Researcher: The target is a CXXX repeat peptide modification system protein from Bacillota, possibly just one domain of it: MNVKKIGKVNIGEKRAMEKIYNKRAALDELIFTICKESSPELYKKVSDDLNNAINEYNNWWKNISEKYNWIIGKDEYLILDFNTCDVIVEKLNSCENKI

The starting binder is a nanobody, numbered sequentially rather than by an antibody scheme: QVQLQESGGGLVQAGGSLRLSCAASERLRFIDYMGWFRQGPGKEREFAAAIEWIGGDTYYADSVKGRFTISRDNDKNTVYLQMNSLKPDDTAVYYCAALRKKFGASGPGDGLPVYWGQGTQVTVSS

Co-folded model of the target and the binder:
């Protein structure tokens, strides 16, 4: 699979996404450990926080893509390499690739 | 490694109802929507319905609004499509999909499909 770099973000932009990513990842794991029936208020709080983190994550990609005028294809998505600040395009073709 | 398994398809008379289910084989991480697409005979695959995985907001194609209802069971990693008032034009293979938001997309129908199910046939006779 050929790796296609579409661009690069600056260190400040990378650090911002790294914080958001870590928050989202932690909340994704946490919500699965909470019993909704026995801890409904905690579940709601974590669910609300996760939803907010998801919105921050998607807004970062939206803002960055607008800033740099990146346009990607129908079945493509972007990955940020936290070590290099490179933005990489990958293709997802899971149904077609599995057959 | 995630697999999506659809069930609930079949043959139904016009005006009838069907309920589709789609279960993920393991927890879904970093997805924005679960949804349904359909492909009728000789037609391109089209968006039918989607639900935000965590937030719960729902989205429908105009052709199914008011007749189809999407819902989700967070604990079972399962999404459901209740299809009422079915018409022969609803005849299609229905595909479950896990989707991420894609910048520049107008909605979940233009999202990035991370996982697809194998499809379930719905046939509506008159």
């Amino acid at each position: 699979m050929n790796v296609k770099k579409i661009g690069k973000v600056n260190i400040g932009e990378k650090r911002a996404m790294e914080k958001i990513y870590n928050k989202r990842a932690a909340l994704d794991e946490l919500i699965f450990t909470i019993c909704k029936e026995s801890s409904p208020e905690l579940y709601k709080k974590v669910s609300d926080d996760l939803n907010n983190a998801i919105n921050e994550y998607n807004n970062w990609w939206k803002n960055i893509s607008e800033k740099y005028n990146w346009i990607i294809g129908k079945d493509e998505y972007l990955i940020l390499d936290f070590n290099t600040c490179d933005v990489i395009v990958e293709k997802l073709n899971s149904c077609e690739n599995k057959i | 490694q995630v697999q999506l398994q659809e069930s609930g398809g079949g043959l139904v008379q016009a005006g009838g109802s069907l309920r589709l289910s789609c279960a993920a084989s393991e927890r879904l991480r970093f997805i924005d929507y679960m949804g349904w697409f359909r492909q009728g005979p000789g037609k391109e695959r089209e968006f039918a319905a989607a639900i935000e995985w965590i937030g719960g907001d729902t989205y429908y194609a105009d052709s199914v609004k008011g007749r189809f209802t999407i819902s989700r069971d967070n604990d079972k990693n399962t999404v459901y499509l209740q299809m009422n008032s079915l018409k022969p034009d609803d005849t299609a293979v229905y595909y479950c999909a896990a989707l991420r938001k894609k910048f520049g997309a107008s909605g979940p129908g233009d999202g990035l499909p991370v996982y697809w199910g194998q499809g379930t046939q719905v046939t509506v006779s008159s």

Where does it sit?

Modeller: Its CDR1 and CDR2 lie against target helices bearing R24, E29, N51, Y57 and N58, while CDR3 extends towards the loop and strand from I72 to L78. All structures and outcomes here are computed, not measured, with each effect coming from a comparison of predicted interfaces.

Researcher: Take L112R, in CDR3, where the leucine rests on the target's Y77 and L92. Is the predicted effect on affinity enhancing, neutral or detrimental?

Modeller: Enhancing, so this variant becomes the current lead. Arginine keeps the Y77 contact and forms a salt bridge with the target's E90, while the binder's K102 also settles against Y77. A long side chain with a charged tip probably suits a spot offering both a ring and an acid.

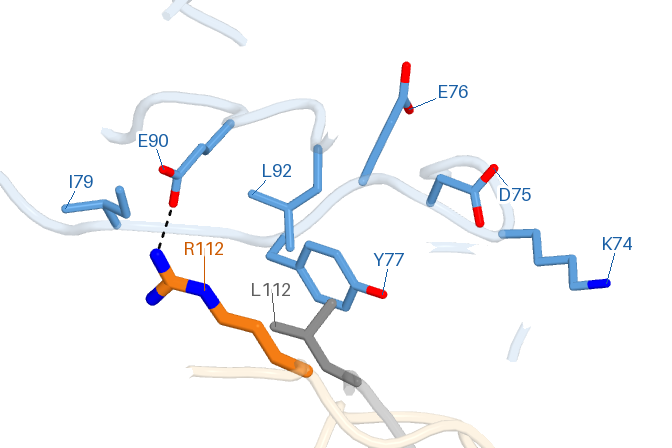
L112R beside the target's Y77, E90 and L92, with the old side chain gray, the new one orange and target residues blue. Dashes in these pictures mark polar contacts in a single prediction; the text goes by what most predictions agree on, which may be fewer bonds.

Researcher: In CDR2, the binder's I54 sits against the target's L50, N51 and its own I54. Is I54N predicted to compromise binding?

Modeller: Yes, it is. Asparagine touches only the target's I54. A polar amide is probably a poor partner for this largely hydrophobic patch.

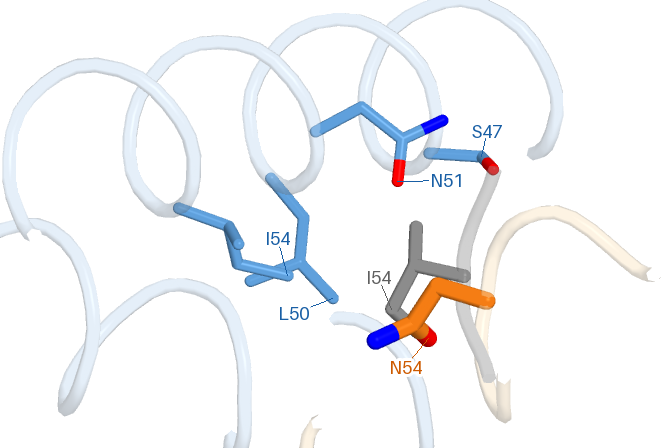
I54N with the target's L50, N51 and I54.

Researcher: R112S replaces the arginine that meets the target's Y77 and E90. Should this variant bind more tightly than the current lead?

Modeller: No, far less tightly in the prediction. The pose shifts, serine touches only the target's L92, and the binder's K102 leaves Y77. Serine seems too short to span ring and acid.

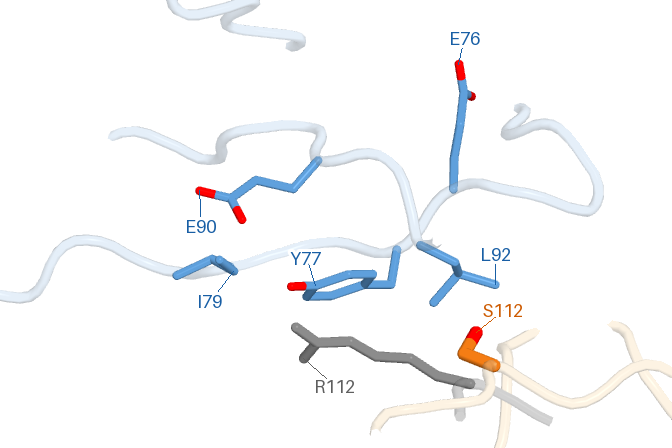
R112S with the target's Y77, E90 and L92.

Researcher: The binder's I31, in CDR1, only grazes the target's R24. How does I31F affect the computed favourability of binding?

Modeller: It drops sharply, and the complex can no longer be placed reliably. The ring may crowd the loop, but there are no dependable contacts to confirm that.

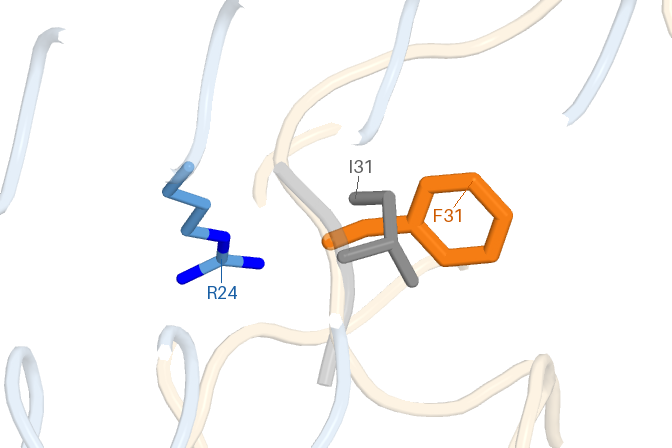
I31F with the target's R24.

Researcher: Briefly, what is predicted for R112T, again replacing the binder's link to the target's Y77 and E90?

Modeller: It impairs binding. Threonine still touches Y77, but the salt bridge goes, as does the Y77 contact from the binder's K102. The binder's F103 picks up the target's I72 and L78 without making up the loss. Reach again seems to matter, so arginine stays.

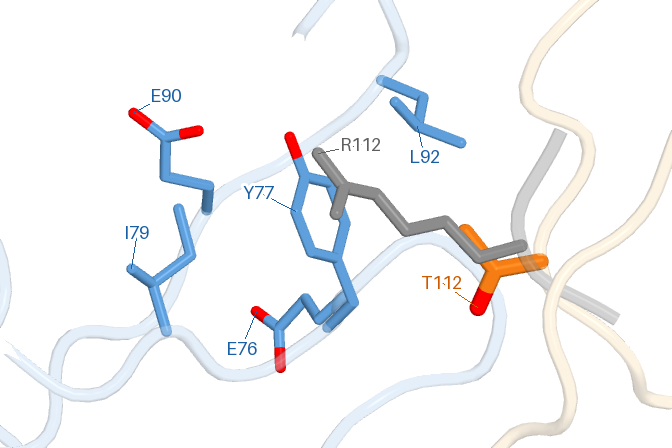
R112T with the target's Y77, E90 and L92.

Researcher: In the current lead, F103 of CDR3 leans on the target's W61 and K62. How would you classify the predicted effect of F103N?

Modeller: Enhancing, and it joins L112R in the current lead. Asparagine contacts the target's W61 and L78 and hydrogen-bonds to the L78 backbone. Satisfying a strand's backbone, which a phenyl ring cannot do, may explain the gain. Meanwhile the binder's K102 loses the target's I72, and R112 trades its salt bridge for a hydrogen bond to Y77, so that bridge appears dispensable.

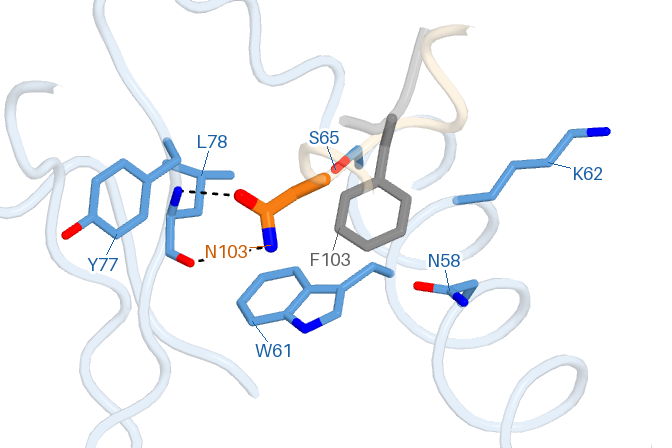
F103N with the target's W61, K62 and L78.

Researcher: Nearby in CDR3, K101 lies against the target's N58. Does K101S compromise modelled binding?

Modeller: It doesn't; it strengthens it, and the swap is carried into the current lead. Serine hydrogen-bonds to N58. A small hydroxyl probably matches that amide better than a long, flexible lysine does.

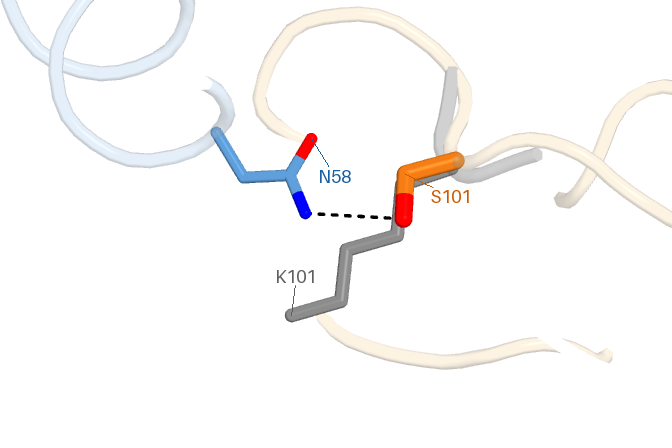
K101S with the target's N58.

Researcher: I31W puts tryptophan where the binder's isoleucine brushes the target's R24. Is the variant expected to bind more tightly?

Modeller: No, much less tightly, and no trustworthy pose emerges. Together with I31F, this suggests little room for an aromatic ring, however light the isoleucine's contact.

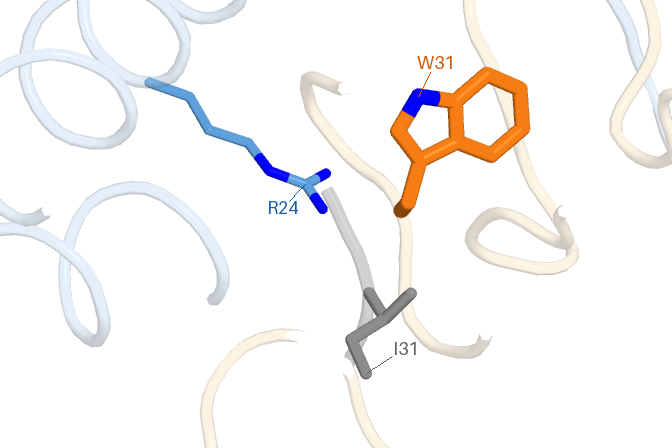
I31W with the target's R24.

Researcher: G55, in CDR2, makes only glancing contact with the target's N51. What does G55E do to the predicted favourability of binding?

Modeller: It goes down a long way. Glutamate lies against N51 and hydrogen-bonds to it, and the binder's R29 gains the target's F32, but the binder's R27 loses its salt bridge to the target's E29. The contacts hardly explain so large a drop. The loop may need glycine's small size or backbone freedom.

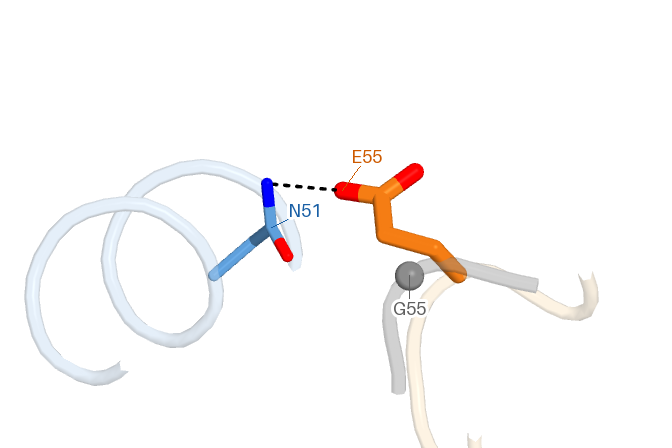
G55E with the target's N51.

Researcher: K102, in CDR3, now touches the target's I72 and hydrogen-bonds to the backbone of G73, K74 and E76. In short, what is the prediction for K102R?

Modeller: Essentially no effect on binding, so the current lead keeps lysine. Arginine bonds to the G73 and E76 backbone and lies along the target's K74, E76, Y77 and L92. Either long, positive donor seems able to serve this stretch of backbone.

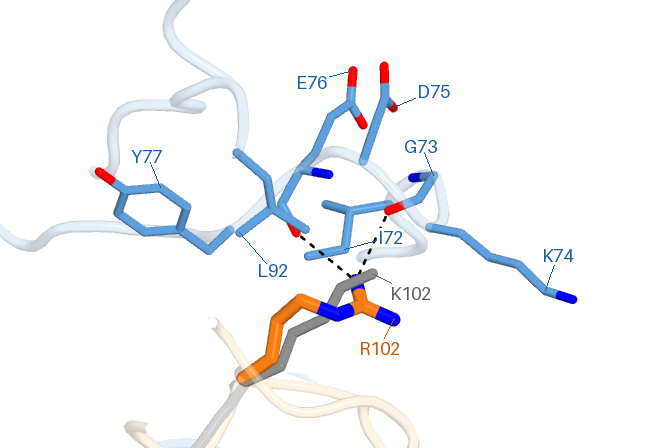
K102R with the target's I72, G73, K74, E76, Y77 and L92.

Researcher: F30, in CDR1, nestles among the target's Y21, R24, A25 and Y57, with a backbone hydrogen bond to D28. Is F30E predicted to be enhancing, neutral or detrimental?

Modeller: Strongly detrimental. Of those contacts, only the backbone bond survives. The binder's D32 also loses its bond to the target's N58, and K102 its bond to the E76 backbone. A carboxylate probably cannot replace a ring in this tyrosine-lined pocket.

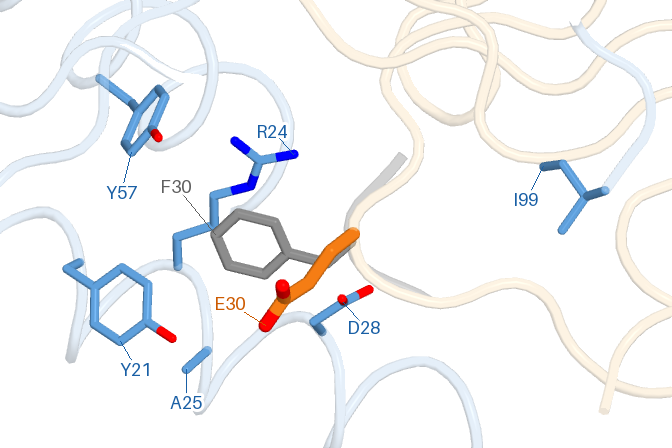
F30E with the target's Y21, R24, A25, D28 and Y57.

Researcher: D32, also in CDR1, forms a salt bridge with the target's R24 and a hydrogen bond with N58. Would D32G compromise predicted binding?

Modeller: Yes, severely, leaving no dependable pose. Glycine has no side chain for either interaction, so the aspartate likely acts as an anchor tying the two target residues to CDR1.

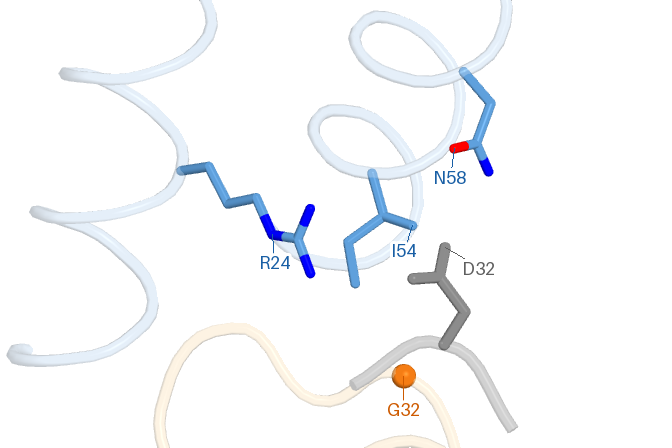
D32G with the target's R24, I54 and N58.

Researcher: G55F places a ring where the binder's glycine skims the target's N51. Is modelled binding tighter than for the current lead?

Modeller: No, it is far weaker. Phenylalanine meets the target's N51 and I54, but the binder's I54 loses both and moves to the target's F32. The binder's D32 lets go of N58, and new contacts from its R29 and P113 don't compensate. The ring seems to displace its neighbour.

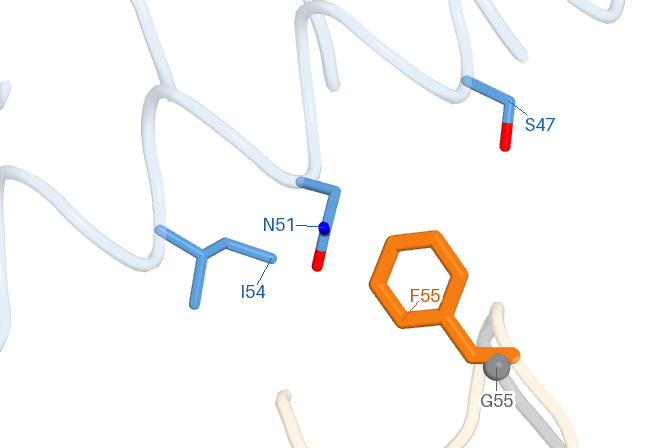
G55F with the target's N51 and I54, the old binder laid onto the new pose.

Researcher: And G55Y, at that same light contact with the target's N51? How does computed favourability respond?

Modeller: It falls steeply, and the placement becomes uncertain. Acidic and aromatic replacements both fare badly, consistent with a need for glycine's compactness or flexibility.

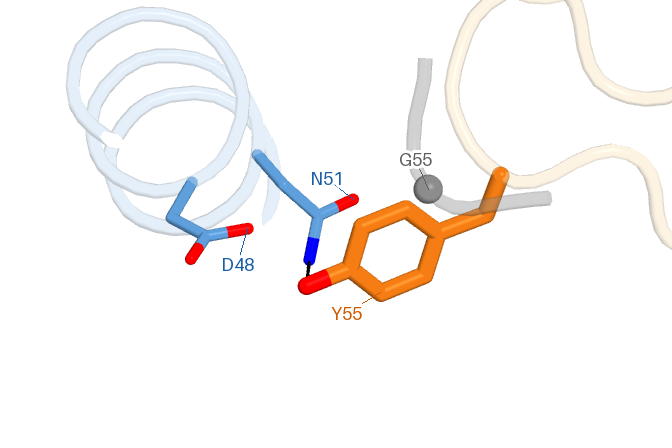
G55Y with the target's D48 and N51.

Researcher: Briefly, what is expected of I54M, where the binder's isoleucine covers the target's L50, N51 and I54?

Modeller: It impairs predicted binding. Methionine touches the same residues, though the binder's R27 loses its salt bridge to the target's E29. The local contacts don't explain the result; isoleucine's stiffer, branched shape may simply fit better.

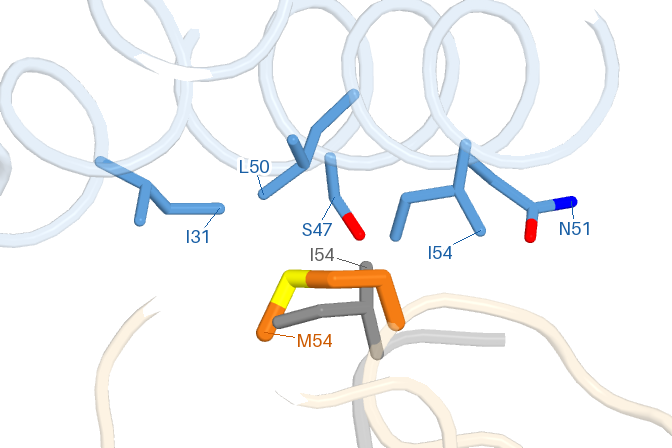
I54M with the target's L50, N51 and I54.

Researcher: The binder's S101 hydrogen-bonds to the target's N58. Which way does the prediction go for S101I?

Modeller: It is heavily detrimental. Isoleucine touches N58 without bonding to it, and a new backbone hydrogen bond between the binder's W116 and the target's N97 is no rescue. As with lysine, mere contact seems to be worth less than serine's hydrogen bond.

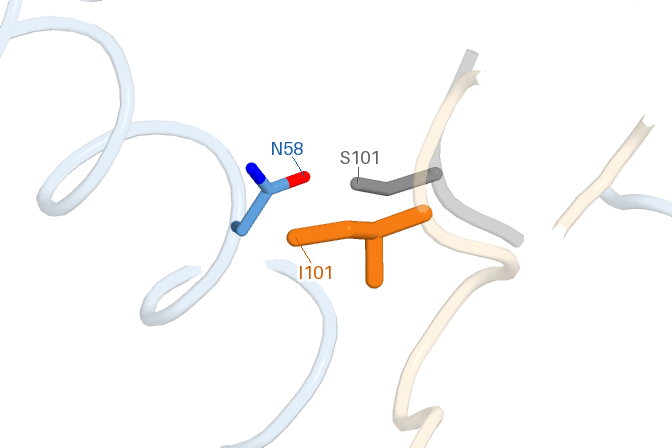
S101I with the target's N58.

Researcher: F30D puts aspartate in place of the binder's ring among the target's Y21, R24, A25 and Y57. Is binding predicted to suffer?

Modeller: Yes, greatly. Aspartate forms a salt bridge with R24, but the packing and the backbone bond to the target's D28 vanish, and the binder's D32 and S101 both lose their bonds to N58. As with glutamate, charge appears no substitute for filling the pocket.

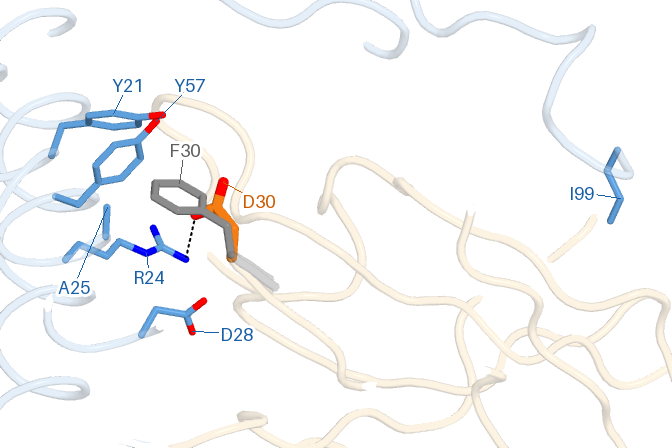
F30D with the target's Y21, R24, A25, D28 and Y57.

Researcher: Which design comes out best overall?

Modeller: The one carrying K101S, F103N and L112R. It is predicted to bind far better than the start, with a confidently modelled interface: QVQLQESGGGLVQAGGSLRLSCAASERLRFIDYMGWFRQGPGKEREFAAAIEWIGGDTYYADSVKGRFTISRDNDKNTVYLQMNSLKPDDTAVYYCAALRSKNGASGPGDGRPVYWGQGTQVTVSS

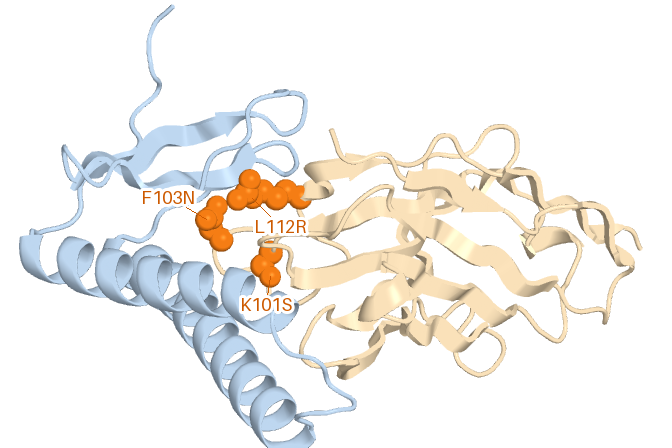
The final complex, with the target pale blue, the binder pale orange and side chains that differ from the start as orange spheres.

Researcher: So what does this target want from a binder?

Modeller: On the helices, the predictions favour an aromatic ring at binder position 30 for the target's Y21 and Y57 pocket, aspartate at 32 for R24 and N58, and isoleucine at 54 for the patch around L50. The binder's R27 and R29 pair with the target's E29, though neither is tested by a swap.

In CDR3 they favour hydrogen bonding: serine at 101 for the target's N58, lysine or arginine at 102 for the backbone around G73, and asparagine at 103 for the L78 backbone. At 112 they favour a long arginine, which in the final design rests on the target's Y77 and L92.

They argue against acids at binder position 30, aromatics at 31, glycine at 32, asparagine or methionine at 54, isoleucine at 101 and short side chains at 112. Position 55 looks best left as glycine, since even replacements that add contacts there weaken predicted binding.